# Mutating a minibinder against a DUF1905 domain-containing protein

Target, a DUF1905 domain-containing protein: MRTAAIRFTAFLLQPATPADASWVFIVLPAAASNTLPTRSMVTVTGTVAGYPLQATLEPDGQGGHWLKVDHALQQAAGVAAGDRVAVEMTPVDVEPEPVVPDDLHAALAAQPAARATWDDITAVARRDWIFWIVSGKKADTRVKRIATACDMLASGKRRACCFDRSGMYSKSLAAPTPKAS

Starting binder, the first template: NGEEEELIEDVYIDYVIFLGAFDEDFAEAKTALQVEDLLAYIEKQMQEIEDLKARNPEKARTFSSQLEYYAEQKALVEAKLERARAEEARAAQ

Computed backbone of the complex, before any changes:
């Protein structure tokens, strides 16, 4: 069991986009971020302003990490953008099983080969597939990503990364270059 | 515009996943063909990010950070590819 707890204070920041976001965020200080096991996503447990949470940290693009603080935690802890808060967190030793969205669950149930791979991969791999799928904000993008994920899983692909997914989702389906006129 | 922002988000998502998955995929790529596939993926992602960077100079720092990481991994993959090709050429003799 990892016993190294990270403790710091930070300001709750308002995201610039979207302007009406209900969530705020924290950027981890470099000293805290450098103790984490990876520069990629890290799932942690801990507290913000004394209120408990489990969350997945994301890379901040500068070699560090940031934490999303949703509206529910803001309400429960009585905090808002601009507040300085105490933060305590520890990386989990075992990645928790992610909540599978209903639409992905139904698609996996409908395709036994994809379901078999899904059941055999790691919780981290499932987290990454879900992360990619749910990041598609438009409904048709999300439908296409679920179909792509199920097709790749059925073919035996275990992770969301580093294989050519572009031929199967919308940004890779650009129209042929038209003839010059 | 909404289409440009969607592309920016897509490359960010791919980058985040790549950060977490590269070491394992790199280790699992054994044949020259498998290593070539990994290299092609990296080059495709880098080209898309370069194009977005050119169109979105206000976000250049973020894109440059992503490109730097991909470039570091690309160098590792290129070295592995050279070794895999040499080994396969020797085995074919």
């Amino acid at each position: 069991m990892r016993t190294a707890a990270i403790r710091f204070t930070a300001f709750l920041l308002q995201p610039a986009t979207p302007a009406d976001a209900s969530w705020v965020f924290i950027v981890l200080p470099a000293a805290a971020s450098n103790t984490l096991p990876t520069r990629s996503m890290v799932t942690v447990t801990g507290t913000v302003a004394g209120y408990p949470l489990q969350a997945t940290l994301e890379p901040d693009g500068q070699g560090g990490h940031w934490l999303k603080v949703d509206h529910a935690l803001q309400q429960a802890a009585g905090v808002a953008a601009g507040d300085r808060v105490a933060v305590e967190m520890t990386p989990v030793d075992v990645e928790p099983e992610p909540v599978v969205p209903d639409d992905l669950h139904a698609a996996l149930a409908a395709q036994p080969a994809a379901r078999a791979t899904w059941d055999d991969i790691t919780a981290v791999a499932r987290r990454d597939w879900i992360f990619w799928i749910v990041s598609g904000k438009k409904a048709d993008t999300r439908v296409k990503r679920i179909a792509t994920a199920c097709d790749m899983l059925a073919s035996g692909k275990r992770r969301a990364c580093c294989f050519d997914r572009s031929g199967m989702y919308s940004k890779s389906l650009a129209a042929p270059t038209p003839k010059a006129s | 515009n909404g289409e440009e922002e969607e592309l920016i988000e897509d490359v960010y998502i791919d980058y985040v996943i790549f950060l977490g998955a590269f070491d394992e995929d790199f280790a699992e790529a054994k044949t020259a063909l498998q290593v070539e596939d990994l290299l092609a993926y990296i080059e495709k992602q880098m080209q898309e990010i370069e194009d977005l960077k050119a169109r979105n100079p206000e976000k250049a720092r973020t894109f440059s950070s992503q490109l730097e990481y991909y470039a570091e991994q690309k160098a590792l993959v290129e070295a592995k590819l050279e070794r895999a090709r040499a080994e396969e050429a020797r085995a074919a003799q």

All structures and binding effects here are computed rather than measured, so they may be mistaken.

## Trial 1: Methionine in place of Ile17, alanine in place of Glu82

The binder's Ile17 rests against target Phe131, Trp132, Ala160 and Cys161, while its Glu82 makes no lasting contact. What happens when both change?

Prediction: Predicted binding is weaker, and the template stays. The variant has no reliable placement, so its contacts cannot explain the result.

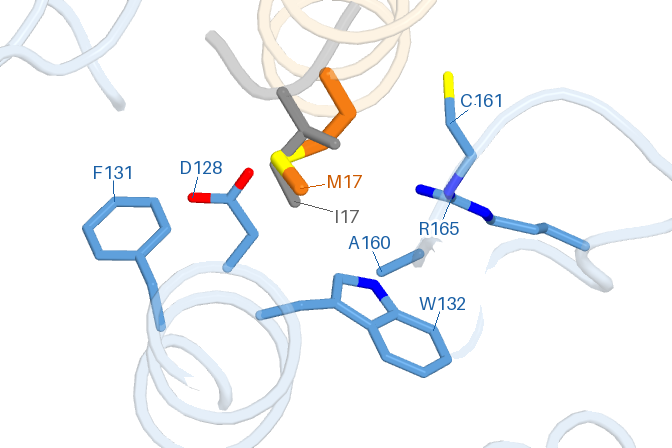
Methionine (orange) in place of Ile17 (gray), with target residues including Phe131, Trp132 and Cys161 (blue). Throughout, dashed lines are the polar contacts of just the one model drawn; the text follows the consensus of the predictions, so the two can differ.

## Trial 2: Serine in place of Phe18, aspartate in place of Glu72

Binder Phe18 lies against target Cys161 and Cys162, and binder Glu72 grazes target Arg39. How do smaller side chains fare?

Prediction: Predicted affinity falls, and the bound arrangement is uncertain. Losing the ring that covers the cysteines is a plausible cause, though neither mutation is tested alone.

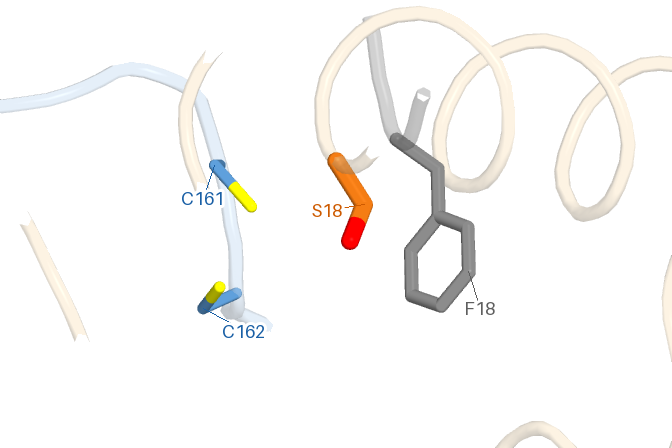
Serine in place of Phe18, with target Cys161 and Cys162.

## Trial 3: Leucine in place of Asp14, glycine in place of Leu19

On the binder's first helix, Asp14 brushes target Trp132, and Leu19 meets target Ser40 and Pro59. What follows from replacing both?

Prediction: The pair is predicted to be damaging, with no dependable pose. Glycine removes a packing side chain and may loosen the helix, but the lost charge could also matter.

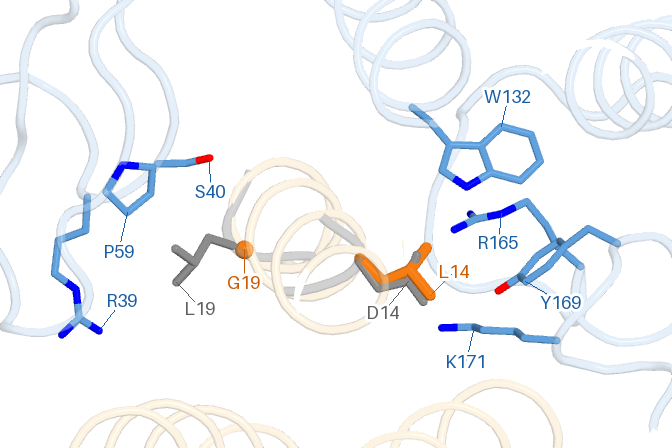
Leucine in place of Asp14 and glycine in place of Leu19, overlaid on the template's pose, with target Ser40, Pro59 and Trp132.

## Trial 4: Glutamine in place of Leu19, leucine in place of Tyr70

Binder Leu19 touches target Ser40 and Pro59, whereas Tyr70, on the binder's third helix, has no steady partner. What do these mutations do?

Prediction: Predicted binding is weaker, and no clear pose emerges. Polar glutamine may pack less well, or losing the tyrosine may disturb the binder's fold.

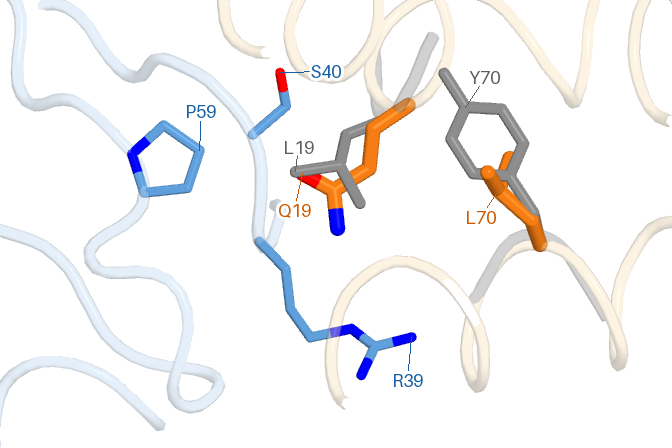
Glutamine in place of Leu19 and leucine in place of Tyr70, overlaid on the template's pose, with target Arg39, Ser40 and Pro59.

## Trial 5: Leucine in place of Ile13, glutamate in place of Val16

Binder Ile13 contacts target Phe131, Trp132 and Ser135. Binder Val16 sits among target Met41, Pro59 and Phe131, its backbone hydrogen-bonded to target Ser40. How are a new shape and a new charge received?

Prediction: Predicted affinity falls, and the new contacts are uncertain. Burying a carboxylate among nonpolar groups is probably costly, although the leucine may contribute.

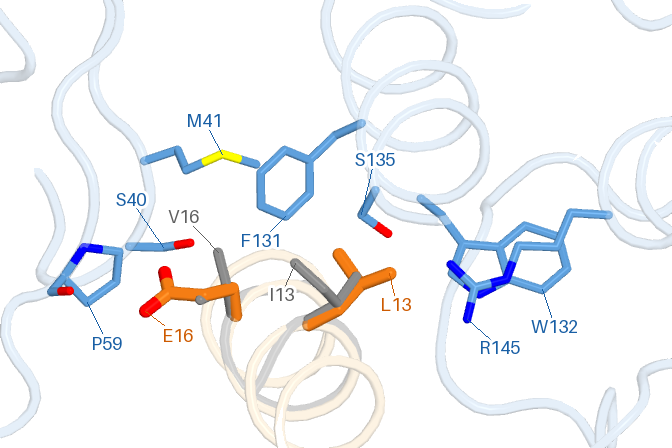
Leucine in place of Ile13 and glutamate in place of Val16, overlaid on the template's pose, with target Met41, Pro59, Phe131 and Trp132.

## Trial 6: Glutamate in place of Asp25

The binder's Asp25 forms a salt bridge with target Arg159 and touches target Cys162. Does one extra methylene matter?

Prediction: Predicted binding is far stronger, and this variant becomes the template. Glu25 pairs with target Lys157 and lies along both Cys161 and Cys162. The longer chain probably carries the charge farther while offering more surface for packing.

Elsewhere, binder Leu38 gains contact with target Cys162, and binder Tyr41 with target Phe163. Binder Glu6 and Ile17 let go of target Thr141 and Ala160, respectively.

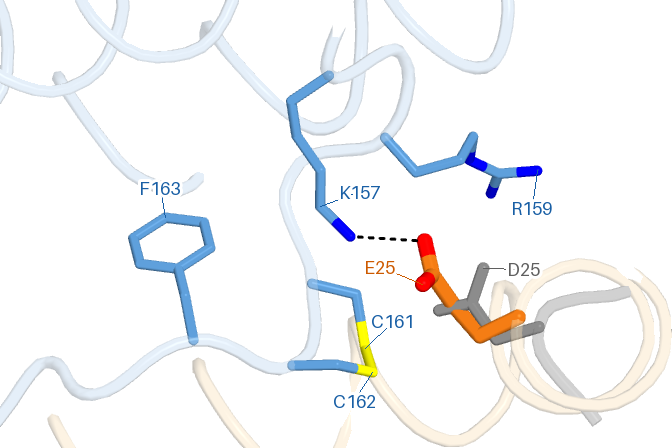
Glutamate in place of Asp25, with target Lys157, Arg159, Cys161 and Cys162.

## Trial 7: Methionine in place of Ile17

In the new template, Ile17 touches target Phe131, Trp132 and Cys161. What does methionine do on its own?

Prediction: It is predicted to be damaging. Met17 reaches target Asp128 and Ala160 but leaves Trp132, and binder Ile13 and Val16 both lose target Phe131. Compact, branched isoleucine seems to seat this part of the helix better.

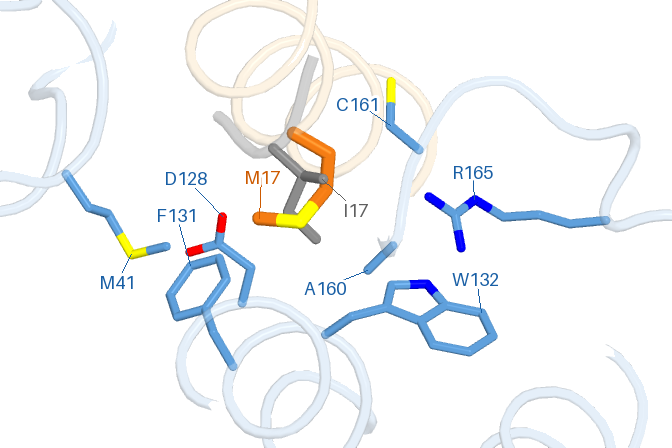
Methionine in place of Ile17, with target Asp128, Phe131, Trp132 and Ala160.

## Trial 8: Phenylalanine in place of Tyr12, leucine in place of Glu48

Binder Tyr12 hydrogen-bonds to the target's Glu58 and Pro59 backbone, while binder Glu48 skims target Ser166 and Tyr169. What comes of removing these polar groups?

Prediction: Predicted affinity rises, and both mutations join the template. Phe12 settles against target Pro59 and Gly61, Leu48 just reaches target Tyr169, and binder Lys44 gains a hydrogen bond to target Ser166. A plain ring may suit this surface because it has no hydroxyl to strip of water, but the credit cannot be assigned to either mutation.

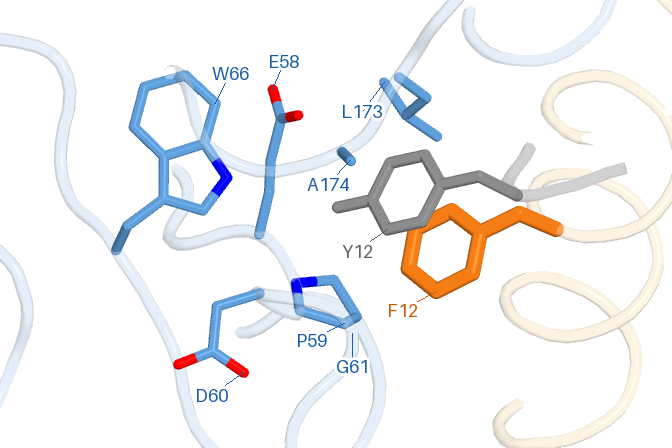
Phenylalanine in place of Tyr12, with target Glu58, Pro59 and Gly61.

## Trial 9: Leucine in place of Gly20

The binder's Gly20 makes only glancing contact with target Ser40. What happens when it gains a side chain?

Prediction: Predicted binding is far weaker. Leu20 presses on target Ser40 and Asp128, and binder Asp14 shifts its packing from target Arg165 to Tyr169. Glycine probably permits a close approach that bulk obstructs, so added contact need not help.

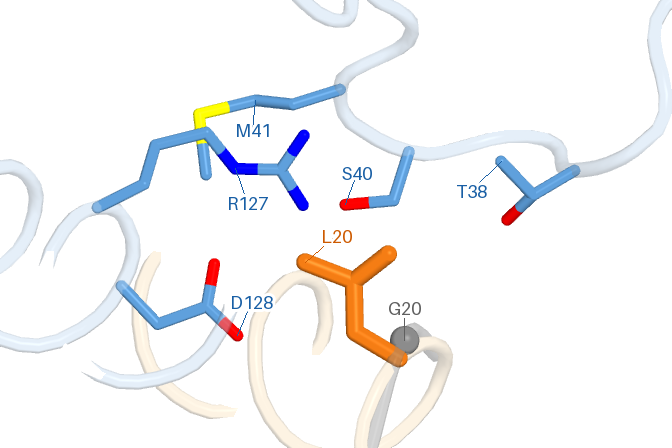
Leucine in place of Gly20, with target Ser40 and Asp128.

## Trial 10: Serine in place of Glu28, phenylalanine in place of Leu38

Binder Glu28 pairs with target Arg159, and Leu38, on the binder's second helix, touches target Cys162. What is the effect of dropping a charge and adding a ring?

Prediction: The pair is predicted to be tolerated, with little change, and is not kept. Phe38 still meets target Cys162, while Ser28 has no steady partner. Target Arg159 also loses its salt bridge to binder Glu25, present in this template, but gains contact with binder Ala21. Those bridges may be dispensable, unless the mutations offset each other.

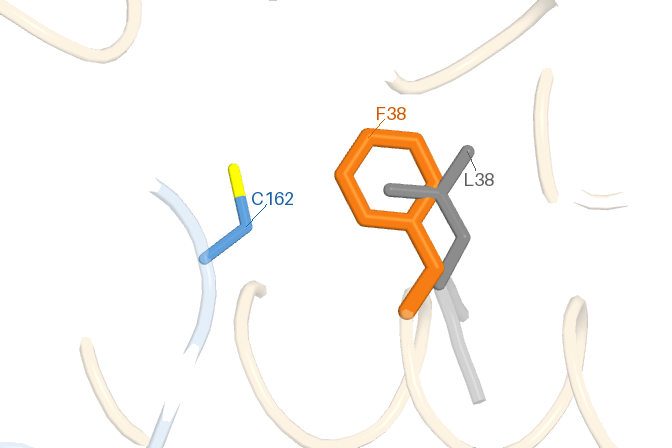
Phenylalanine in place of Leu38, with target Cys162.

## Trial 11: Aspartate in place of Glu24

The binder's Glu24 also forms a salt bridge with target Arg159. Does its length matter?

Prediction: Predicted affinity is about unchanged, and the template stays. Asp24 scarcely reaches the arginine, whose charge may be adequately met by the binder's neighbouring glutamates.

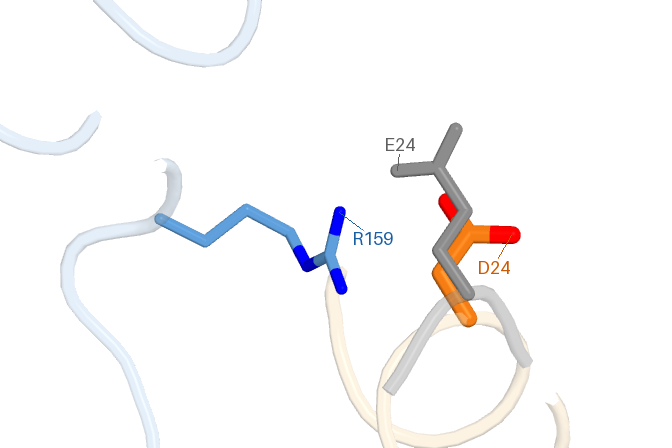
Aspartate in place of Glu24, with target Arg159.

## Trial 12: Aspartate in place of Glu6, leucine in place of Ile13

Binder Glu6 pairs with target Lys138 and touches Ser170, while binder Ile13 lies on target Phe131, Trp132 and Ser135. How do two conservative mutations fare?

Prediction: Predicted binding is weaker. Asp6 keeps the salt bridge but loses target Ser170, Leu13 trades target Ser135 for Leu173, and binder Ile17 loses target Phe131. Altered branching may unsettle the hydrophobic cluster, though the shorter acid could share responsibility.

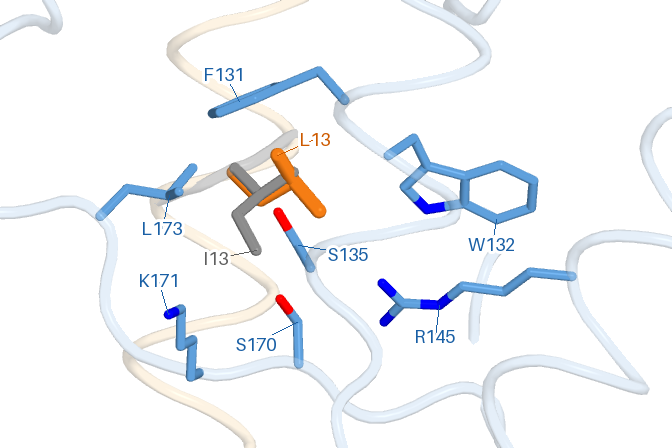
Leucine in place of Ile13, with target Phe131, Trp132, Ser135 and Leu173.

## Trial 13: Asparagine in place of Glu25

The template's Glu25 bridges to target Lys157 and Arg159 and rests on Cys161 and Cys162. What does a neutral amide do here?

Prediction: Predicted affinity falls sharply, with no trustworthy pose. Asparagine presumably lacks both the charge and the reach that this basic loop favors.

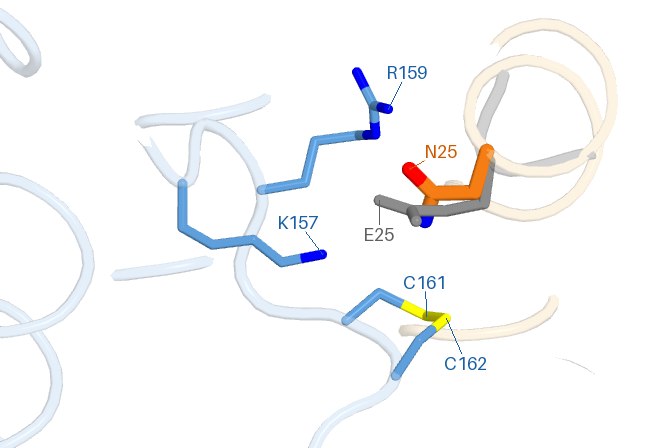
Asparagine in place of Glu25, overlaid on the template's pose, with target Lys157 and Arg159.

## Trial 14: Tyrosine in place of Glu25

What if binder Glu25, beside those same basic residues and cysteines, gives way to an aromatic ring?

Prediction: The mutation is predicted to be severely damaging. Tyr25 leans on target Arg159 and Cys161 but forms no salt bridge, suggesting that packing cannot replace a well-placed charge.

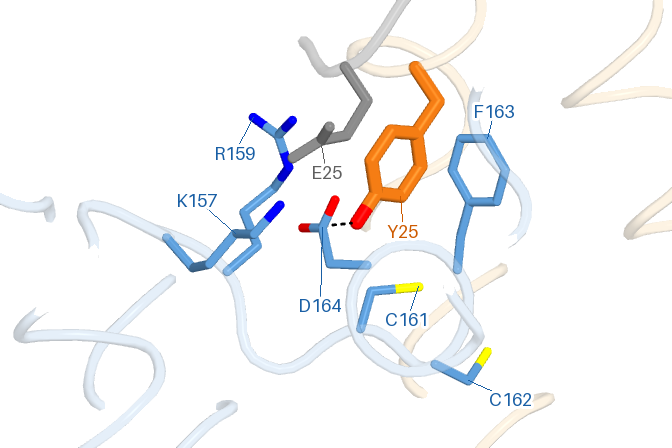
Tyrosine in place of Glu25, with target Lys157, Arg159 and Cys161.

## Trial 15: Phenylalanine in place of Leu19

Binder Leu19 now lies against target Arg39 and Ser40. How does a larger hydrophobic side chain compare?

Prediction: Predicted binding is weaker. Phe19 retains only target Ser40, perhaps because a flat ring follows this loop less closely than leucine does.

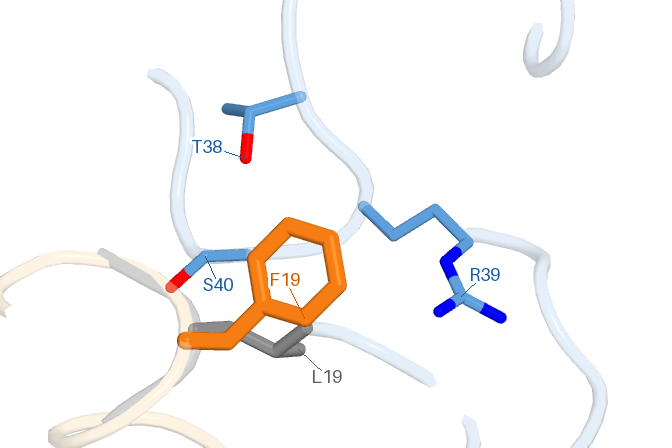
Phenylalanine in place of Leu19, with target Arg39 and Ser40.

## Trial 16: Glutamine in place of Tyr15, histidine in place of Gly20

The binder's Tyr15 has no persistent target contact, and its Gly20 lightly meets target Ser40. What do these polar replacements bring?

Prediction: Predicted affinity falls steeply. Gln15 remains unengaged, while His20 touches target Ser40 and Val124 and hydrogen-bonds to Asp128. Binder Ile13, however, loses target Phe131 and Trp132. As with leucine, bulk at position 20 may displace the helix, although histidine is not tested alone.

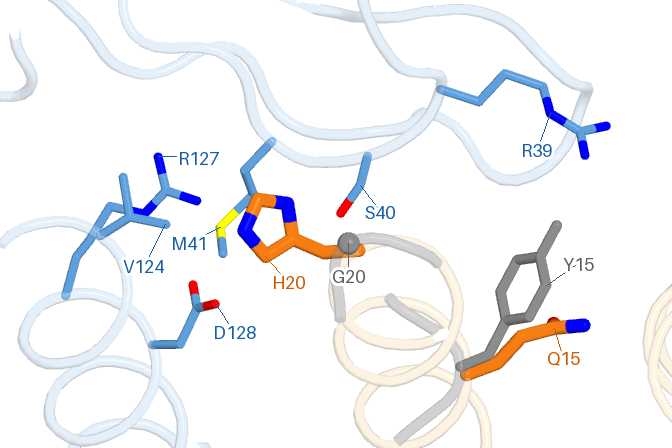
Histidine in place of Gly20 and glutamine in place of Tyr15, with target Ser40, Val124 and Asp128.

## Trial 17: Leucine in place of Val16, valine in place of Tyr41

Binder Val16 contacts target Met41, Pro59 and Phe131, and binder Tyr41 contacts target Cys162 and Phe163. What happens when one grows and the other shrinks?

Prediction: Predicted binding is much weaker, and the pose is unresolved. Crowding at position 16, lost aromatic packing at position 41, or both could be responsible.

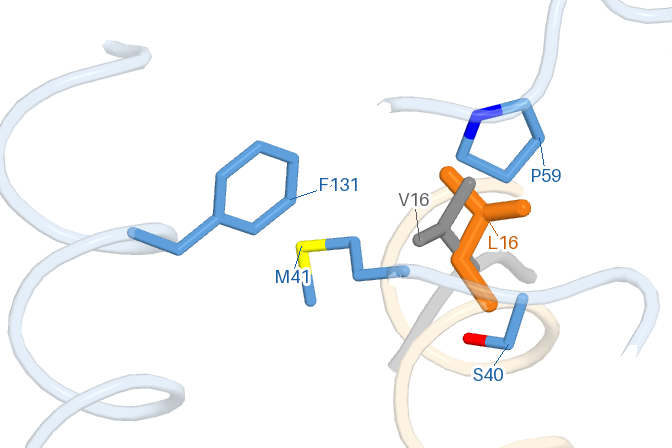
Leucine in place of Val16, with target Met41, Pro59 and Phe131.

## Trial 18: Glutamate in place of Ser65

Ser65, on the binder's third helix, has no steady target contact in this template. Does a longer, charged side chain make a difference?

Prediction: It is predicted to be tolerated, without clear gain, and is not adopted. Glu65 only grazes target Gln62 and Gly63, probably staying mostly in water.

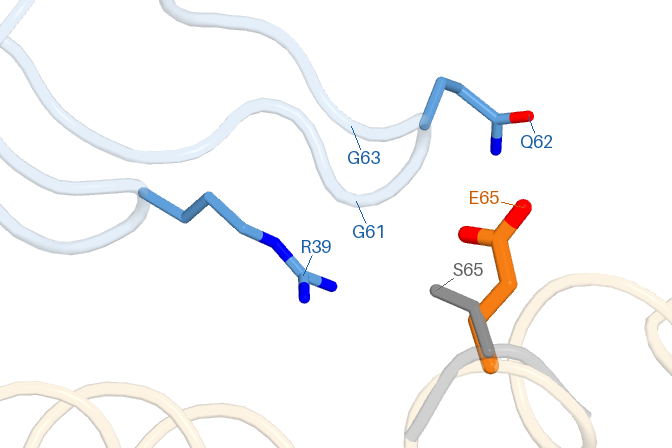
Glutamate in place of Ser65, with target Gln62 and Gly63.

## What this target wants from a binder

The best design carries phenylalanine in place of Tyr12, glutamate in place of Asp25 and leucine in place of Glu48. Its predicted binding is far stronger than the starting binder's, and its interface is modelled with confidence.

Its sequence: NGEEEELIEDVFIDYVIFLGAFDEEFAEAKTALQVEDLLAYIEKQMQLIEDLKARNPEKARTFSSQLEYYAEQKALVEAKLERARAEEARAAQ

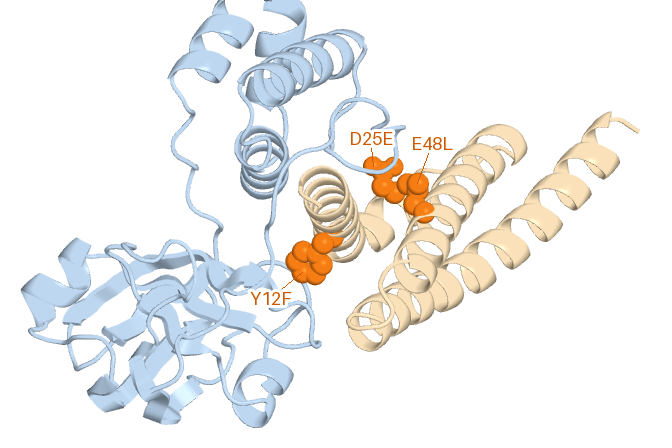
The whole final complex, with the target pale blue, the binder pale orange and the mutated side chains as orange spheres.

The predictions favor a closely fitted hydrophobic face on the binder's first helix. Ile13, Val16 and Ile17 cover the target patch around Phe131 and Trp132, flanked by binder Phe12 on target Pro59 and binder Leu19 on target Arg39 and Ser40. Binder Phe18, Leu38 and Tyr41 supply large side chains around target Cys162.

The clearest preference is for glutamate at binder position 25, where it reaches target Lys157 and Arg159 while lying along the cysteines. Binder positions 24 and 65 appear more forgiving, as do 28 and 38 when changed together.

The predictions argue against bulk at binder position 20, a shorter or neutral residue at 25, methionine at 17 and phenylalanine at 19. Paired mutations also suggest avoiding leucine at 13, charge or extra size at 16, and small side chains at 18 and 41.